The target is an ABC transporter ATP-binding protein from Corynebacterium.

Target sequence: MTSSLVADGIKIIRGNRVIINNFSSKLRSSDIVAMVGRNGAGKSTIMSALTGHLIPTEGKIHVLSDKKEENGDLSSSVAFVSQGRPLYSSITVEQHTRLARDINDSFNYQWAKEKIESLGISGKSKVSQLSGGQHTQVALIISLARNKKFMILDEPMADLDPVVKIWVRELLEQAAKEDGVGILVSSHTVSDLSAILTHLWVIEEGDLLASVAREEIDSQKDGAFEEFVLEHLTRKGL

Starting minibinder: MFFFRQEVKALKKSKDPKQLRSAAKILKIEYKAAKKRIKEAGKSTPKDAQEIELWNKTVQRLKEVEQ

Folding the sequences together gives this model.
């Protein structure tokens, strides 16, 4: 069964200002999409709409499975990881994991606990005692354990050392390939993810300027997609 | 910040009072820590305000489910 998160003619007005003029997209199971654009281009507004936090002024966002629209709100299908990957700092890692279980219905508690322990992170440690890398790893594990069809991440590579960046890349790739998770990433350092991306979405001034599939570019030359991503980021000052 | 918003949406769907009581006990730790930080600093940060609100909403949801 294949699911898609579909945005259909989205317009978003905040106050008297049009933030998103016309946005249509499709994020499919196992896609890994980078969304690029300058600050103020509408990325955070698009992410808020796709997660169900913000209702578009016009258009529709919905989930399709086997060509049929699913009932329910988007929060049932979409997990969001904001920049900074915040956690509650005064409780232990185990308490945080149990909190997530207690609040989220389909939470994969045993997987989360085992994954965290496999990193050598004690459940008895306070979250405030974690290194920056450990904090990121715990935050991403807990978010994936919510067991959603789609995951949207805002700057997931920001401020990470190279070893943790590799781990994050492998985690996202595994989630997409093995669990069918559709992944959308907003990043200023998309080159860190270029090897695993399936698509690039270019956002400018509230518009989707381009949606480029790796398959379309790589059919011309091996490594062409990575070159395209790098060239586009450089030319756009991203 | 968004972590808070997703937790609020998840709480609105929860119907299990045992899980809500467990969540409330854990969130009370963060609530008390946030209150202490506000008292010591003389001001509230957005994170402090969010932790206080999440605990309050959890307690409210628990009352609704138990009625």

All structures here are computed models, so every effect on binding is a prediction rather than a measurement.

What does the swap Gln19→Asn do in the binder's second helix, where the glutamine rests against target Asp102? The predicted effect is strongly negative, and the starting design remains the current lead. The variant cannot be placed reliably on the target, and one contact hardly explains why shortening the amide side chain costs so much.

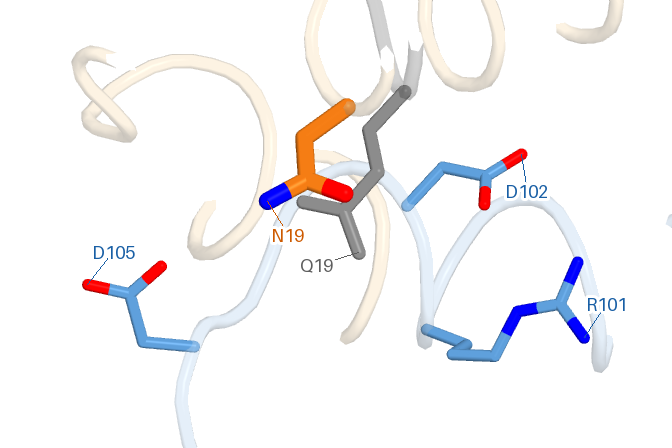
Gln19→Asn laid onto the earlier pose, with the old side chain gray, the new one orange, and target Arg101, Asp102 and Asp105 blue. Each close-up shows one of several predicted models, with close polar atoms joined by dashes; the text goes by what most predictions agree on, which may be fewer bonds.

How does Lys9→Leu fare in the first helix, where the lysine hydrogen-bonds to the backbone of target Gly52? Its predicted effect is neutral, and the swap is dropped. Leucine touches target Ser75 instead, and with other contacts both gained and lost, the original bond seems dispensable.

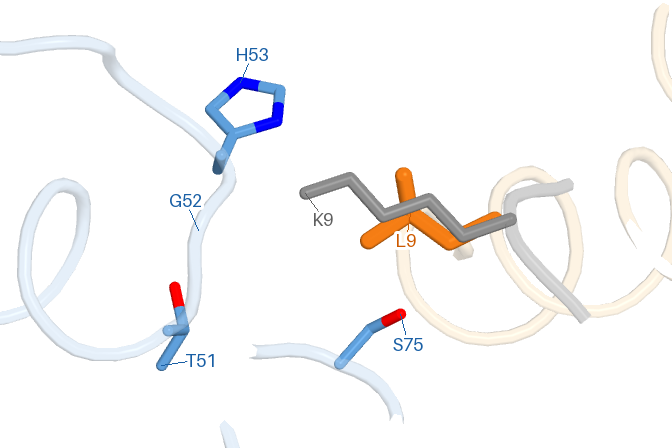
Lys9→Leu beside target Thr51, Gly52, His53 and Ser75.

What if Gln19→Lys replaces the glutamine lying against target Asp102? The predicted effect is positive, and this variant becomes the current lead. Lysine touches the same aspartate. Its positive charge probably suits that acidic neighbor, although no salt bridge appears.

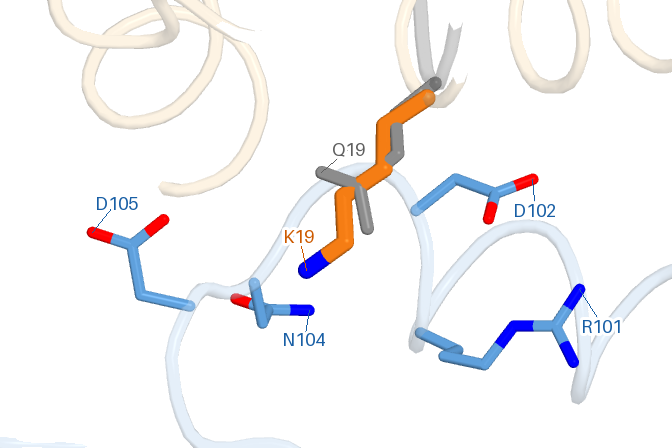
Gln19→Lys with target Arg101, Asp102, Asn104 and Asp105.

Binder Phe3 touches target Pro86, while binder Glu30 lies against Tyr88, Ser90 and Ile91 of a target loop and hydrogen-bonds to its backbone from Ser89 to Ile91. What follows from Phe3→Tyr + Glu30→Lys? A large negative effect is predicted, and neither swap is kept. No dependable pose emerges. Lysine cannot accept backbone hydrogen bonds as a carboxylate does, a plausible cause, but this round does not separate the swaps.

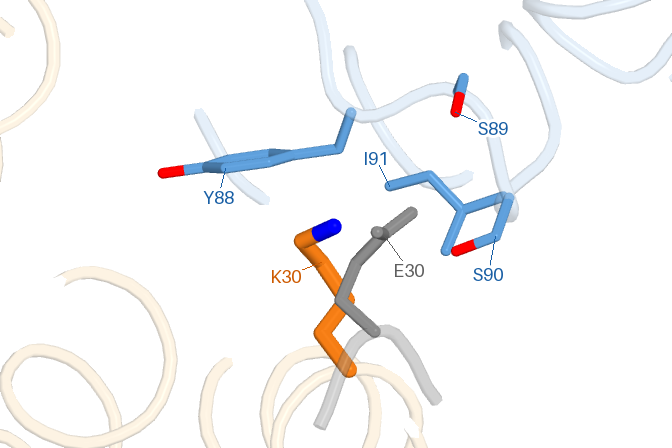
Glu30→Lys with target Tyr88, Ser89, Ser90 and Ile91.

What about Lys9→Glu + Glu30→Arg, when Lys9 bonds to the backbone of target Gly52 and forms a salt bridge with target Asp73, and Glu30 holds the loop? The predicted effect is strongly negative, so the current lead stands. Binder Glu9 finds no lasting partner, and Arg30 touches only target Tyr88. The lost loop bonds may be responsible, though either charge reversal could contribute.

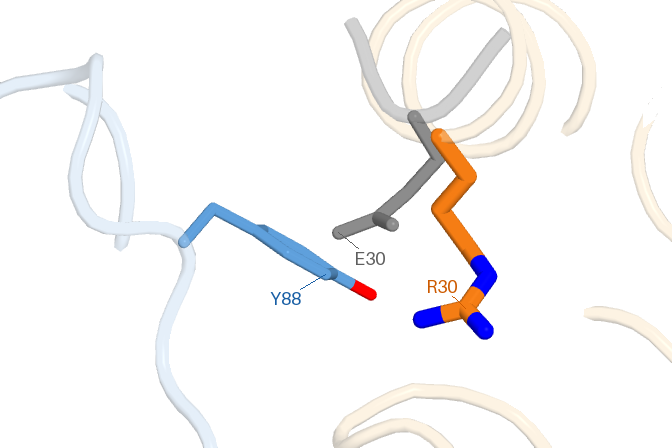
Glu30→Arg near target Tyr88, with the old binder laid onto the new pose.

How does Leu27→Phe fare in the second helix, where the leucine meets target Leu99? The predicted effect is negative, and leucine stays. Phenylalanine reaches both Leu99 and Tyr88 of the target, so the contacts do not explain the decline. Perhaps the rigid ring fits this space less comfortably.

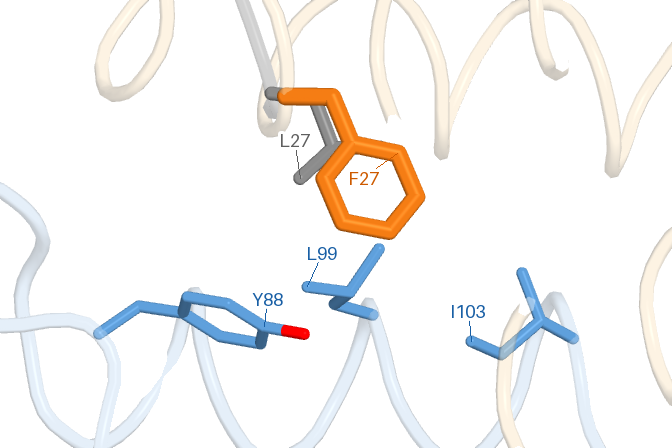
Leu27→Phe among target Tyr88, Leu99 and Ile103.

What does Glu30→Lys do alone, replacing the glutamate bonded to the target backbone from Ser89 to Ile91? Its predicted effect is strongly negative, and it is discarded. The binder has no reliable placement, so this swap is damaging without any change at position 3. The loop probably needs a hydrogen-bond acceptor here.

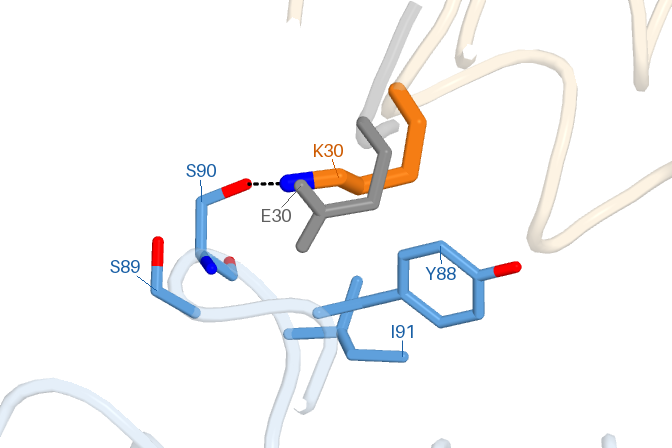
Glu30→Lys beside target Tyr88, Ser89, Ser90 and Ile91.

Binder Lys19 touches target Asp102, and Ser22, one helical turn along, hydrogen-bonds to it. What comes of Lys19→Thr + Ser22→Glu? The pair has a negative predicted effect and is set aside. Thr19 still touches the aspartate, while Glu22 forms a salt bridge with target Arg101 but brings its own negative charge against Asp102. Repulsion, the lost hydrogen bond or the missing lysine could each matter.

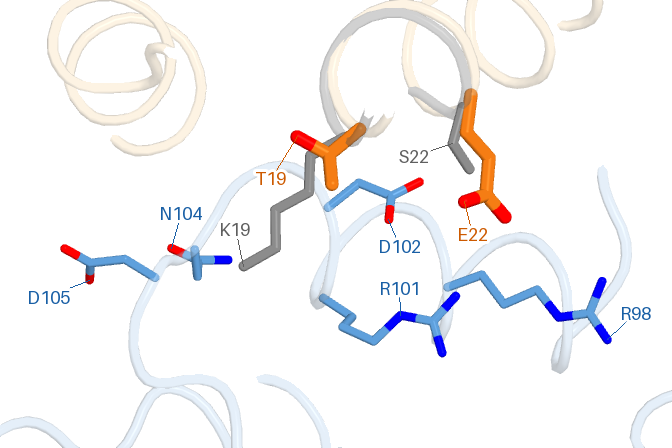
Lys19→Thr + Ser22→Glu with target Arg98, Arg101, Asp102, Asn104 and Asp105.

What does Ser14→Val do in a binder loop, where the serine has no lasting target contact? A positive effect is predicted, and valine joins Lys19 in the current lead. It settles against target Ile103, probably burying hydrophobic surface that the small, polar serine left uncovered.

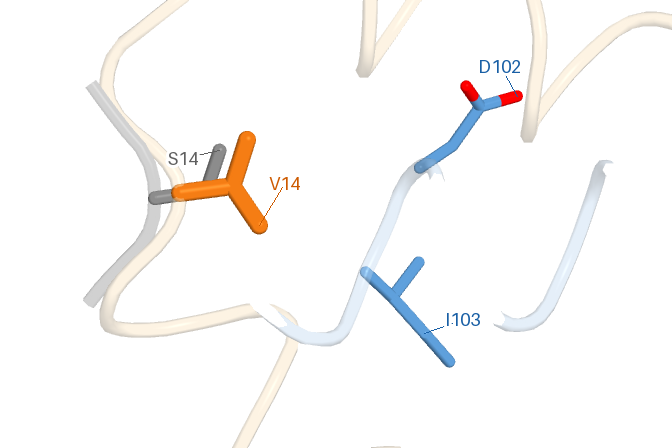
Ser14→Val near target Asp102 and Ile103.

How does Ile38→Glu fare, replacing a second-helix residue with no regular target partner? The predicted effect is negligible, and isoleucine stays. Glutamate finds no partner either, suggesting that this position lies outside the interface.

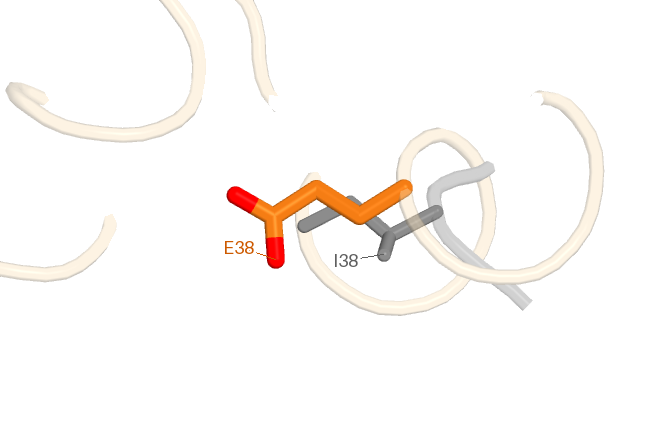
Ile38→Glu, with no target residue close enough to draw.

What happens with Arg5→Lys in the first helix, where the arginine leans on target His53? The predicted effect is about neutral, and arginine is retained. Lysine only grazes the histidine, so close packing there appears to contribute little.

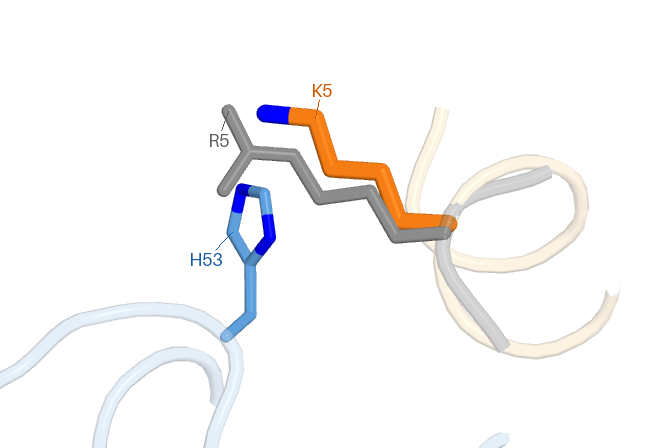
Arg5→Lys beside target His53.

What does Lys9→Glu do by itself, given the lysine's bonds to the target's Gly52 backbone and Asp73 side chain? Essentially no effect is predicted, and the current lead is unchanged. Glu9 sits near the like-charged aspartate, but binder Lys13 takes up the salt bridge and may compensate. This points toward Glu30→Arg as the main liability in the earlier pair.

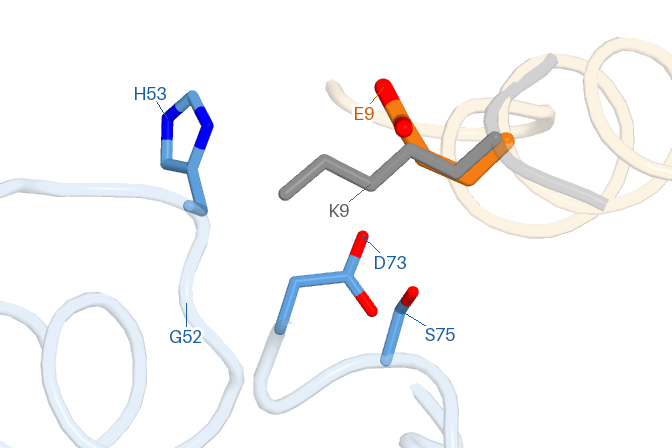
Lys9→Glu with target Gly52, His53, Asp73 and Ser75.

Binder Phe3 now rests on target Pro86 and Tyr88, and Glu51 in the binder's third helix also meets that tyrosine. What results from Phe3→Gly + Glu51→Ala? The predicted effect is positive, and both swaps enter the current lead. Gly3 just brushes target Phe80, while Ala51 keeps the tyrosine contact. New hydrogen bonds link binder Arg5, Glu7 and the Ala23 backbone to target His53, Tyr88 and Asp102, respectively. Smaller side chains may let the helices seat better, but neither swap can be credited alone.

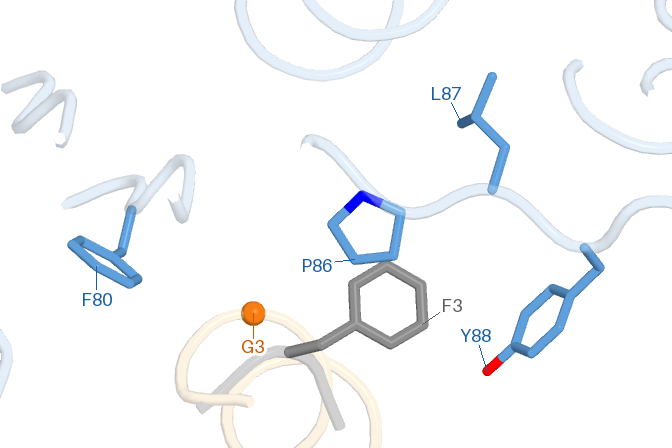
Phe3→Gly with target Phe80, Pro86, Leu87 and Tyr88.

What if Ser22→Tyr replaces the serine that hydrogen-bonds to target Asp102? This round's predicted effect is negative, so serine stays. Tyrosine lies against target Arg98, but the bonds from binder positions 22 and 23 to the aspartate vanish, and binder Ile26 loses target Arg98 and Leu99. The bulky ring probably holds the facing helices apart.

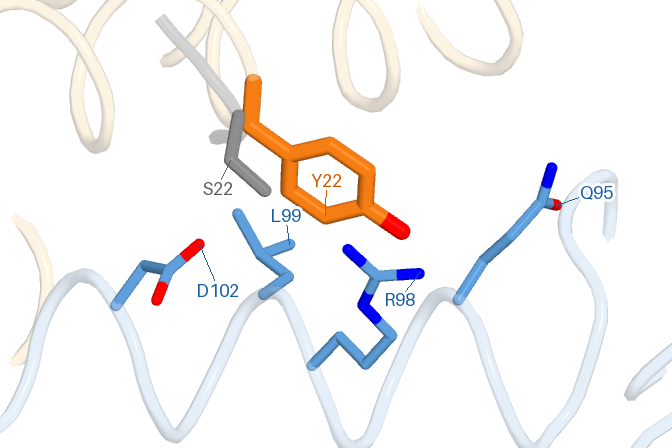
Ser22→Tyr with target Gln95, Arg98, Leu99 and Asp102.

How does Glu30→Lys + Lys47→Arg fare, when Glu30 bonds to the target backbone at Ser89 and Ser90, and third-helix Lys47 does so at Leu87? The predicted effect is sharply negative, and both are dropped. Lys30 keeps only target Tyr88, and Arg47 scarcely reaches target Ser89. Both positions lose their backbone bonds, although the earlier single swap suggests that Glu30→Lys could suffice to explain the decline.

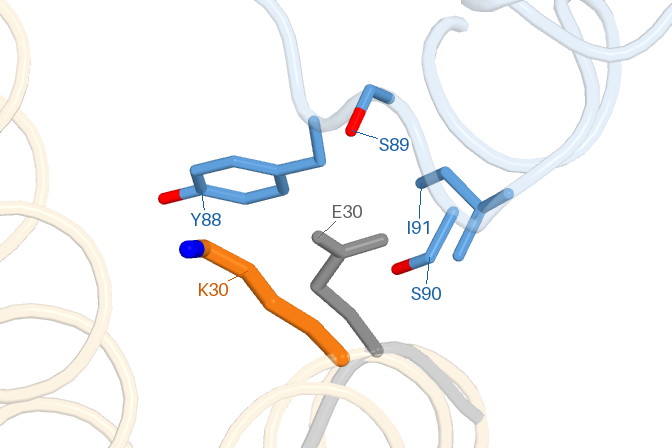
Glu30→Lys near target Tyr88, Ser89, Ser90 and Ile91.

What about Glu30→Asp + Gln60→Glu, which changes the same loop-bound glutamate and a third-helix glutamine with no lasting target contact? A negative effect is predicted, and the current lead holds. Asp30 touches target Tyr88 and hydrogen-bonds to target Ser90 but lacks the backbone bonds, while Glu60 remains unengaged. Aspartate is probably too short despite having the same charge, though the swaps are not tested apart.

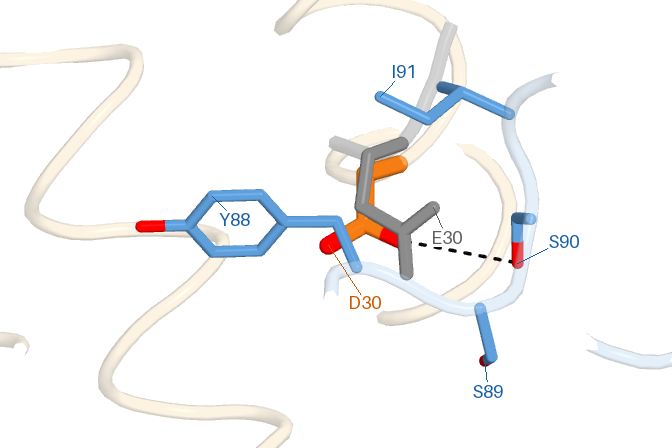
Glu30→Asp with target Tyr88, Ser89, Ser90 and Ile91.

What does Glu7→Val do in the first helix, where the glutamate hydrogen-bonds to target Tyr88 and touches target Ile103? Its predicted effect is negative, and glutamate is kept. Valine retains the isoleucine contact but cannot bond to the tyrosine, and binder Gln6 and Glu30 each lose a bond to the target backbone. Glu7 may therefore help align the wider interface.

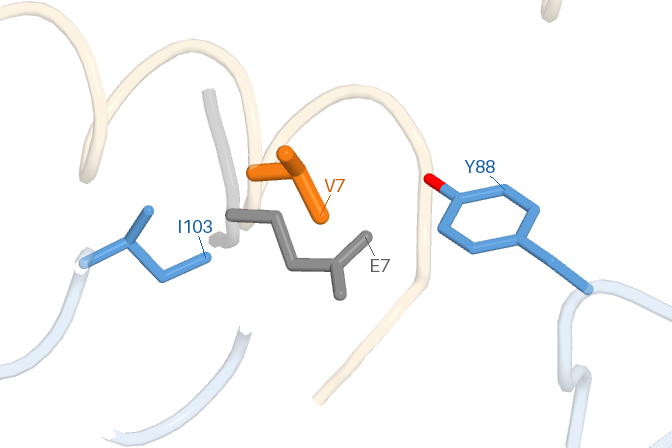
Glu7→Val with target Tyr88 and Ile103.

The best design overall carries Phe3→Gly + Ser14→Val + Gln19→Lys + Glu51→Ala. Their combined predicted effect relative to the start is strongly positive, and the interface is modeled with confidence.

Final minibinder: MFGFRQEVKALKKVKDPKKLRSAAKILKIEYKAAKKRIKEAGKSTPKDAQAIELWNKTVQRLKEVEQ

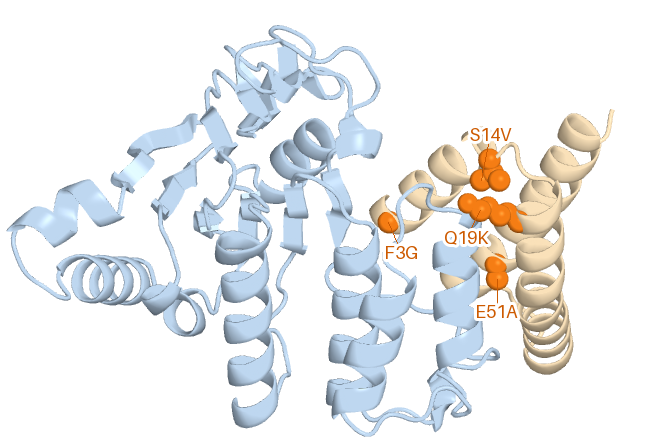
The whole final complex, with the target pale blue, the binder pale orange, and side chains that differ from the start as orange spheres.

Above all, the predictions favor glutamate at binder position 30, with the reach to accept hydrogen bonds from the target backbone at Ser89 and Ser90. Around target Asp102, they favor lysine at binder position 19 and a small hydrogen-bonding serine at 22. Binder Val14 and Leu27 supply aliphatic contacts to target Ile103 and Leu99, binder Glu7 bonds to target Tyr88, and small residues at binder positions 3 and 51 are favored as a pair. Binder Phe2, Gln6 and Ile26 also make broad modeled contacts, though no swap tests them.

The predictions weigh against lysine at binder position 30, and probably arginine or aspartate there too. They also disfavor asparagine at 19, aromatic bulk at 22 or 27, valine at 7, and possibly an acid facing target Asp102. Binder positions 5, 9 and 38 tolerate the single swaps tried, with little change in predicted binding.